The target is a bacterial transcriptional regulator, or possibly one domain of it: MTDAELFRALGNDRRLQILAWLKDPTAHFPPQRDGDLIEDGVCGQLIAEKLGINASTLSEHMRVLQGCGLVIAKRIKQWTFYRRNGERLQALASIVGGI

The starting binder is a nanobody (VHH): QVQLQESGGGLVQAGGSLRLSCAGSGRTSSIYATAWFRQAPGKEREFVSSISKINGRTVYRDSVKGRFTIARDNAANAVYLQMNSLKPEDTAVYYCAASLRYYSYDYWGQGTQVTVSS

The predicted pose of the binder on its target:
């Protein structure tokens, strides 16, 4: 994974918004029927609905974020839940600070 | 379509207790979850606690676990926040919020001030 690919993953307002919500999901999402907001993350369908986008578009954003290691996906039943990879984002902050 | 009104705030000494109430009116049968948030001057609004109408599960911010209790009274159409062992850092305006959708809190009260003196 190159630094350029990582910066391209962050160069999108929707992906930045997703990461901001996942930093403190209980502040932005009410309780889920399945999956715990903190331990499991936020259901992708709810992220899509909150952004006002369809499931296909959300899946593409999450593929980009997951491919860079910025989010961690977990499948529970038929649903995929996403949480923020804080270690990866902290490493990114060091990369940015060293430019 | 939903109106929320907080009450029960005030001034209390550290170690004391307060009970906040969130009274709902309008189309409250559609509420999926109710939460308490708080905002201290110069700080971002932060989550305190929530309760789900679907399964009754409660969630608490770590710093209030064991001190605060959220409860729902369906007959009174109200949600309460019992706050015990209050600390000065609990000083804030407390807001209740209601969710009709699984992805957002849609309705907010006007807030009630809680001030904890040392």
């Amino acid at each position: 994974m190159t630094d350029a690919e990582l910066f391209r993953a962050l160069g999108n307002d929707r992906r930045l918004q997703i990461l901001a919500w996942l930093k403190d999901p209980t502040a932005h999402f009410p309780p889920q029927r399945d999956g715990d907001l903190i331990e499991d993350g936020v259901c992708g369908q709810l992220i899509a609905e909150k952004l006002g986008i369809n499931a296909s578009t959300l899946s593409e954003h999450m593929r980009v974020l997951q491919g860079c290691g910025l989010v961690i996906a977990k499948r529970i039943k038929q649903w995929t839940f996403y949480r923020r990879n804080g270690e990866r984002l902290q490493a990114l902050a060091s990369i940015v600070g060293g430019i | 379509q939903v109106q929320l009104q907080e009450s029960g705030g005030g001034l209390v000494q550290a170690g004391g207790s307060l009970r906040l109430s969130c009274a709902g009116s309008g189309r409250t049968s559609s509420i999926y979850a109710t939460a308490w948030f708080r905002q201290a001057p110069g700080k971002e609004r932060e989550f305190v606690s929530s309760i789900s109408k679907i399964n009754g599960r409660t969630v608490y911010r770590d710093s209030v676990k064991g001190r605060f209790t959220i409860a729902r009274d369906n007959a009174a159409n109200a949600v309460y926040l019992q706050m015990n062992s209050l600390k000065p850092e609990d000083t804030a305006v407390y807001y209740c919020a209601a969710s009709l959708r699984y992805y957002s809190y849609d309705y907010w009260g006007q807030g009630t001030q809680v001030t904890v003196s040392s």

Residues are numbered sequentially along each chain, not by an antibody scheme. The site on the target consists of a loop (F29, P30, P31, Q32, R33 and G35) and helical residues (T26, A27, H28, L46, E49 and K50). All structures and binding outcomes here are computed, and none has been measured. Each variant is made from, and compared with, the best design so far, called the baseline.

Does Y102V damage binding to the target? It does; predicted binding suffers. The binder's Y102, in CDR3, hydrogen-bonds to the target's R33 and rests against R33 and L46. The valine variant has no reliable placement, perhaps because this short, branched side chain cannot reach as far as the ring.

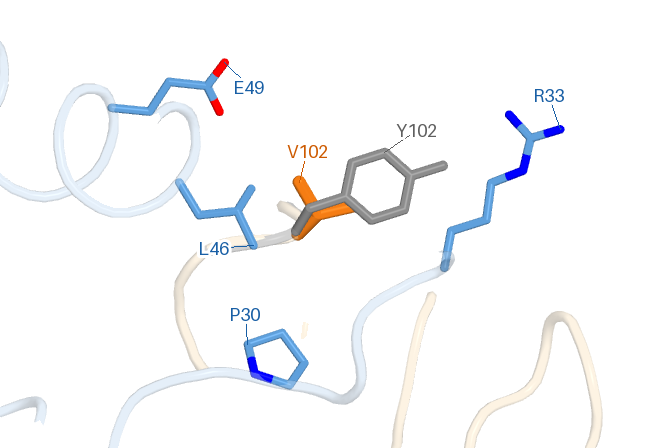
Y102V near the target's R33 and L46, with the old side chain gray, the new one orange and target residues blue. Only one of the repeated predictions is pictured each time, with dashes for its possible hydrogen bonds; the discussion ignores those that don't recur across predictions.

Would the Y103R variant bind less well than the baseline? Yes, far less well, by prediction. The binder's Y103, also in CDR3, lies against the target's F29, L46, E49 and K50, and its backbone hydrogen-bonds to K50. With arginine, the pose is uncertain. A flexible, charged chain probably fits this partly hydrophobic patch poorly, even with the acidic E49 nearby.

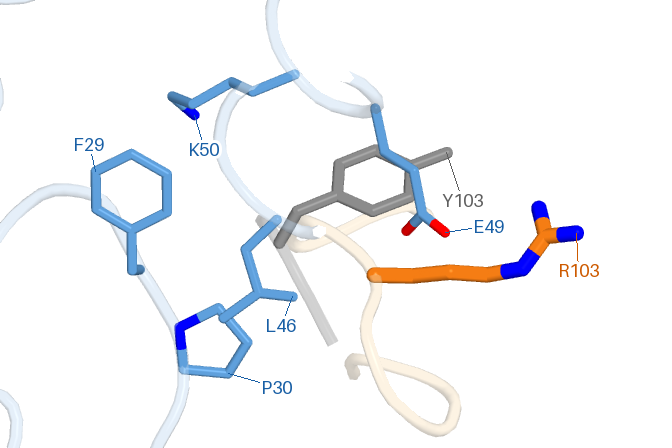
Y103R with the target's F29, L46, E49 and K50.

Is Y103L positive, negative or null for predicted affinity? Strongly negative, most likely. Leucine is hydrophobic, which might suit the target's F29 and L46, yet no dependable complex emerges. It may lack the broad, flat face needed to cover the patch.

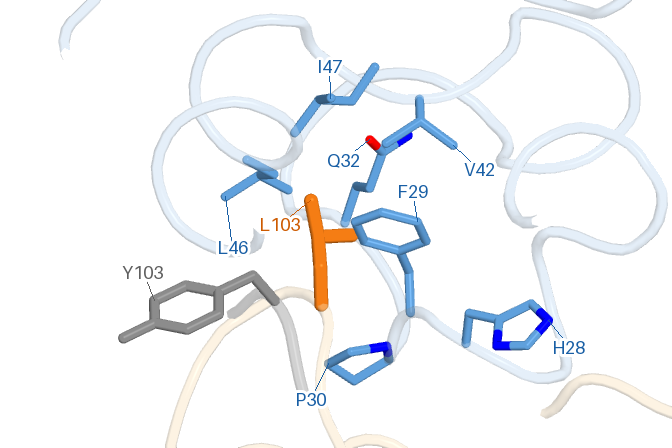
Y103L, laid onto the baseline pose, near the target's F29, P30 and L46.

Is Y102F favourable or unfavourable for binding? Neither; it looks neutral in the prediction. Phenylalanine keeps the contact with the target's L46 but loses both the hydrogen bond and the packing with R33. Tyrosine's hydroxyl therefore seems dispensable. The baseline keeps Y102.

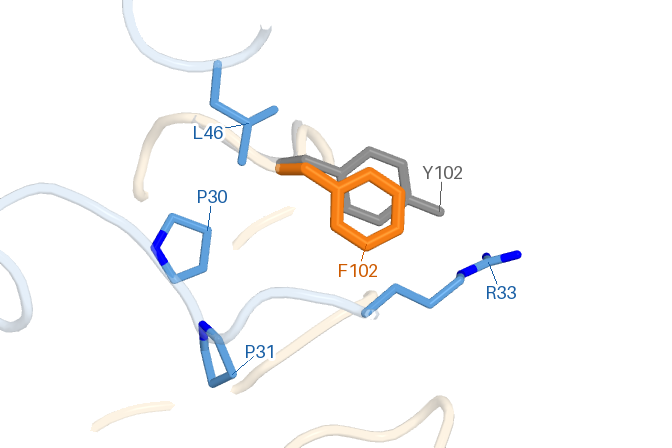
Y102F with the target's R33 and L46.

How does the S99L variant stack up against the baseline? Far behind it on predicted binding. The binder's small S99, in CDR3, sits against the target's P30. Leucine leaves the binder without a clear position, possibly because there is too little room beside the proline.

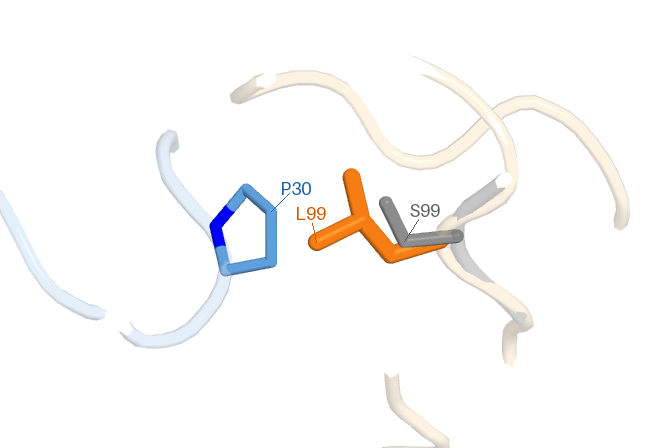
S99L, laid onto the baseline pose, beside the target's P30.

How would S50T change the interaction with the target? It is predicted to strengthen it. The binder's residue 50, in CDR2, touches the target's P31 before and after. Threonine keeps a hydroxyl and adds a methyl group, which may fit the proline ring more snugly. The gain comes even though the binder's Y102 loses its hydrogen bond to R33. S50T joins the baseline.

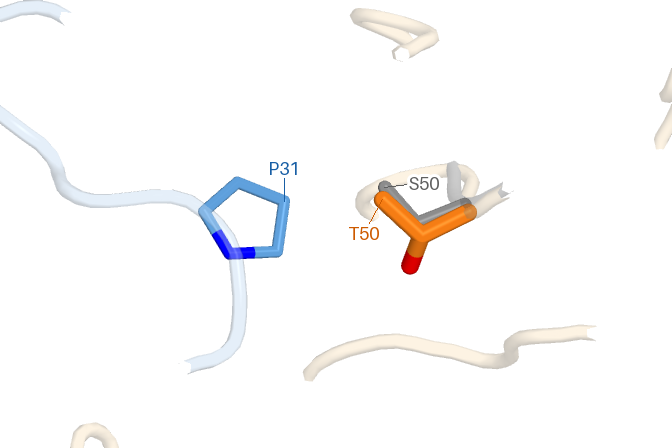
S50T beside the target's P31.

Does Y102R harm binding? It doesn't; predicted binding improves. In this baseline Y102 leans on the target's L46, whereas arginine lies against R33, bringing like charges close together. Arginines can stack their flat guanidinium groups, which may offset the repulsion, but the contacts alone do not explain the gain. The baseline becomes S50T/Y102R.

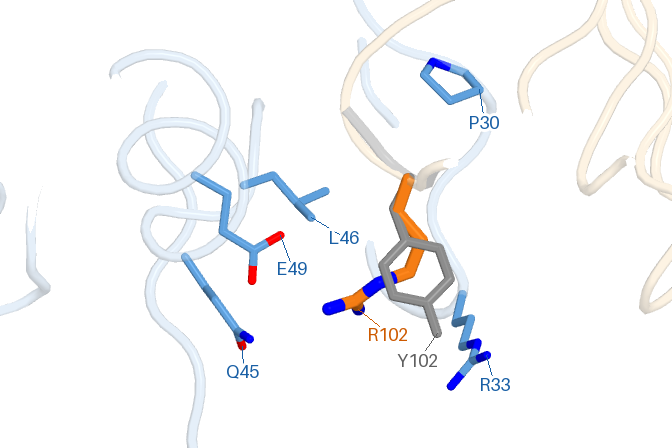
Y102R with the target's R33, L46 and E49.

Would the S52I variant bind less well than the baseline? Yes, it is expected to bind much less well. The binder's S52, in CDR2, lies near the target's P31 but has no consistent contact in this baseline. With isoleucine, the binder cannot be placed with confidence. Since there is no steady contact to lose, the contacts leave this drop unexplained.

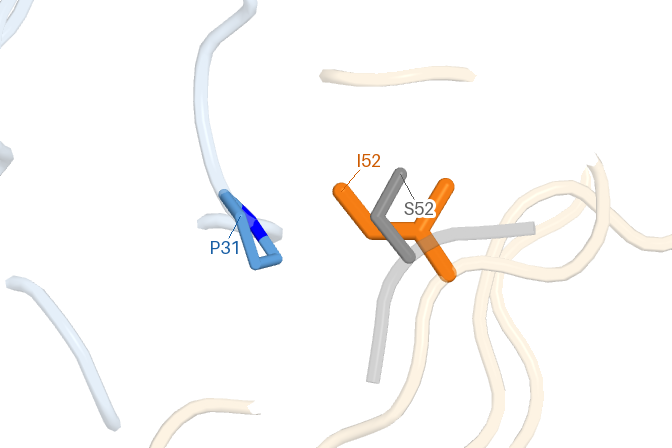
S52I near the target's P31.

Does S99G rate as positive, negative or null for predicted affinity? Very negative, most likely. Glycine removes the side chain that meets the target's P30 and may loosen CDR3, and the pose becomes unreliable. Taken with S99L, this suggests that smallness alone is not enough.

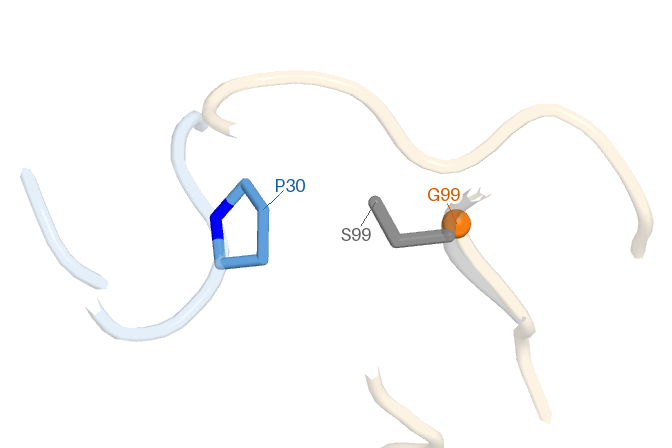
S99G, laid onto the baseline pose, beside the target's P30.

Is Y32L favourable or unfavourable for binding? Highly unfavourable, as modelled. The binder's Y32, in CDR1, lies against the target's P30 and hydrogen-bonds to the backbone of P31. Aromatic rings pair well with proline, and leucine offers neither a ring nor a hydroxyl. No settled pose is found, and either loss could be responsible.

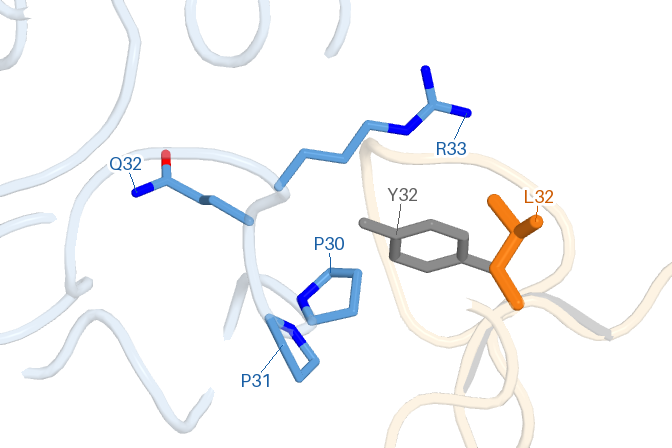
Y32L, laid onto the baseline pose, near the target's P30 and P31.

Where does the R102I variant stand against the baseline? Well behind it, by a wide predicted margin. Isoleucine removes the like-charge pairing with the target's R33, but gives no trustworthy placement. Like valine, it branches close to the backbone and has limited reach, which may be the shared problem.

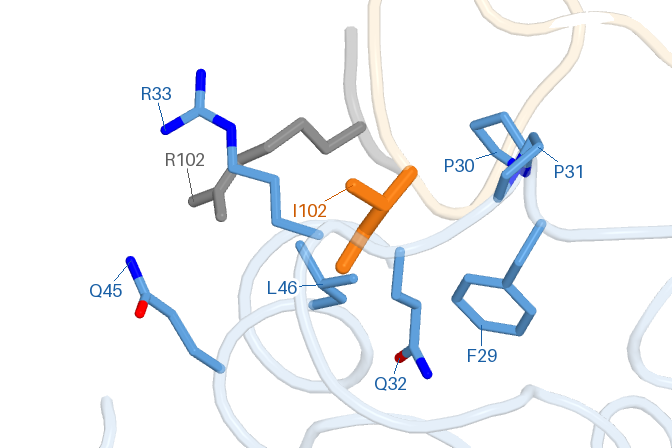
R102I, laid onto the baseline pose, near the target's R33 and L46.

What would Y103M do to the interaction? It would weaken it greatly, according to the prediction. Methionine is long and pliable, yet swapping it for the ring that covers the target's F29, L46, E49 and K50 leaves the complex ill defined. Together with arginine and leucine, it points to a need for tyrosine's shape or hydroxyl rather than just length or hydrophobicity.

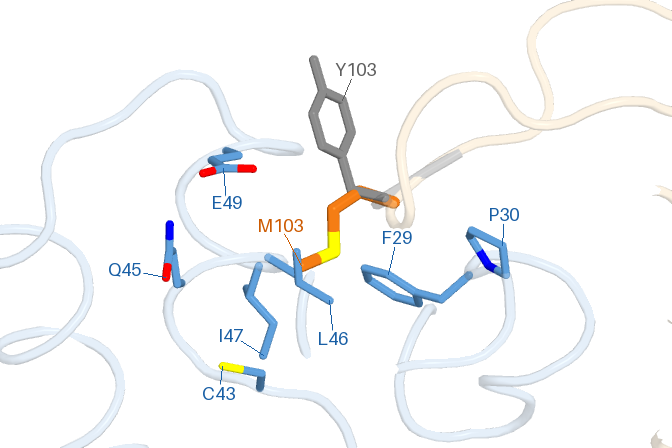
Y103M, laid onto the baseline pose, near the target's F29, L46 and E49.

Does R102P damage binding? It does; predicted binding suffers badly. Proline gives up the long side chain that lies along the target's R33, and the binder's position becomes doubtful. Its ring also restricts the backbone and may reshape CDR3 right next to Y103.

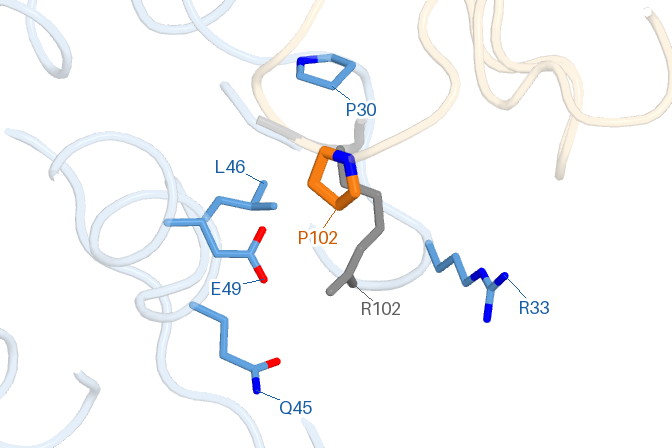
R102P with the target's R33 and L46.

Would the S99R variant bind less well than the baseline? Yes, far less well in the model. A long, charged side chain replaces the serine against the target's nonpolar P30, and no convincing arrangement results. With both larger residues and glycine faring poorly, serine seems to be a close fit.

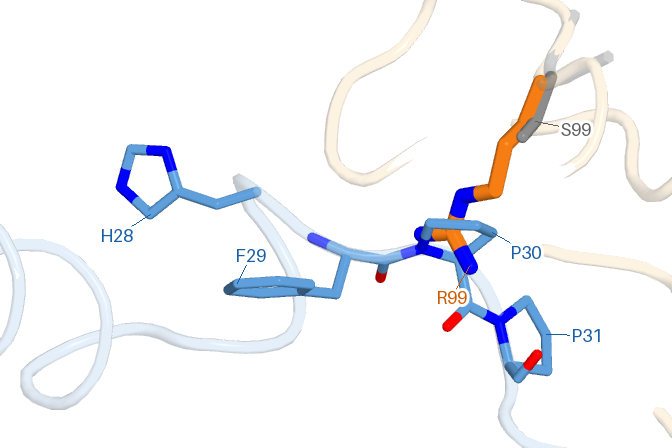
S99R, laid onto the baseline pose, near the target's F29, P30 and P31.

Is I54E positive, negative or null for predicted affinity? Positive, most likely. The binder's I54, in CDR2, has no lasting contact with the target. Glutamate reaches the target's R33, lies against it and forms a salt bridge, while the binder's Y105 gains a contact with F29. The negative charge plausibly complements R33 and may also ease its closeness to the binder's R102. The baseline becomes S50T/I54E/Y102R.

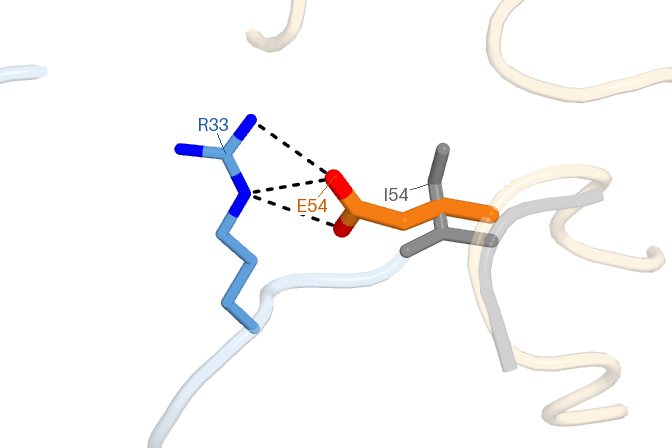
I54E beside the target's R33.

Is S52I favourable or unfavourable on this baseline? Neither; predicted binding looks about the same. Serine only grazes the target's P31, while isoleucine settles against it, as does the binder's V59. However, the binder's E54 loses its packing against R33, so gains and losses may cancel. This baseline differs from that of the earlier S52I variant only by I54E, so the effect of isoleucine appears to depend on its neighbours. S52 stays.

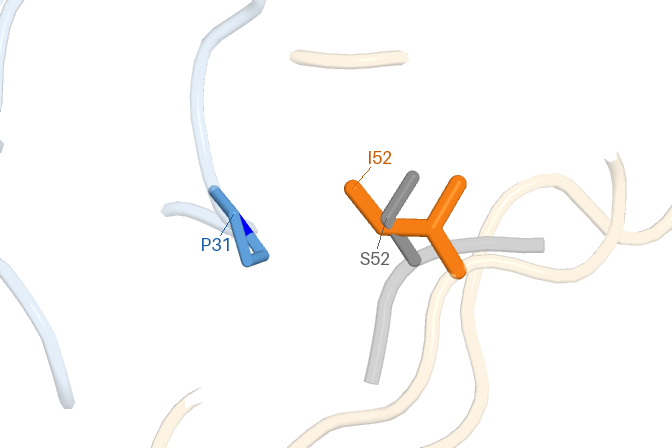
S52I with the target's P31.

The best design overall is S50T/I54E/Y102R, which has a confidently modelled interface and is predicted to bind far better than the starting nanobody: QVQLQESGGGLVQAGGSLRLSCAGSGRTSSIYATAWFRQAPGKEREFVSTISKENGRTVYRDSVKGRFTIARDNAANAVYLQMNSLKPEDTAVYYCAASLRRYSYDYWGQGTQVTVSS

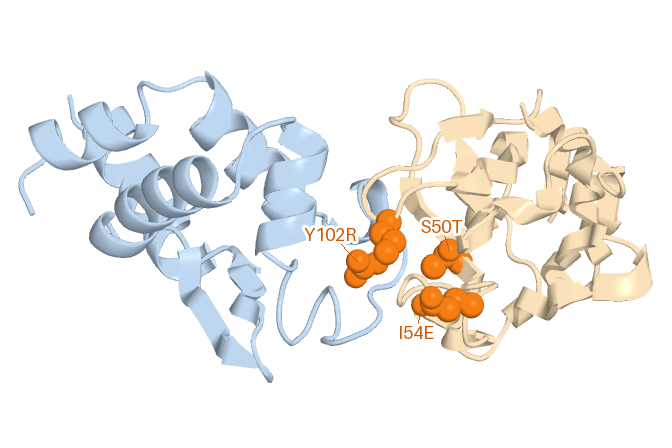
The whole final complex, with the target pale blue, the binder pale orange and the side chains that differ from the start as orange spheres.

The predictions favour a binder that fits closely around the target's P30 and P31. That means tyrosine at binder position 32, offering a ring and a hydrogen bond to the backbone, serine at 99 and threonine at 50. They also favour tyrosine at 103, spread across the target's F29, L46, E49 and K50. Further modelled contacts, not probed by any change, come from the binder's framework F37 and F47 on the target's A27 and T26, Y105 on F29 and P30, and R57 on the backbone of Q32.

Around the target's R33, the predictions favour an acidic residue at binder position 54 and a far-reaching side chain at 102, where arginine does best and tyrosine and phenylalanine are comparable. They disfavour valine, isoleucine or proline at 102, leucine at 32, glycine or bulky residues at 99, and the non-aromatic replacements tried at 103. Isoleucine at 52 is neutral at best, and is tolerated only in the design that carries E54.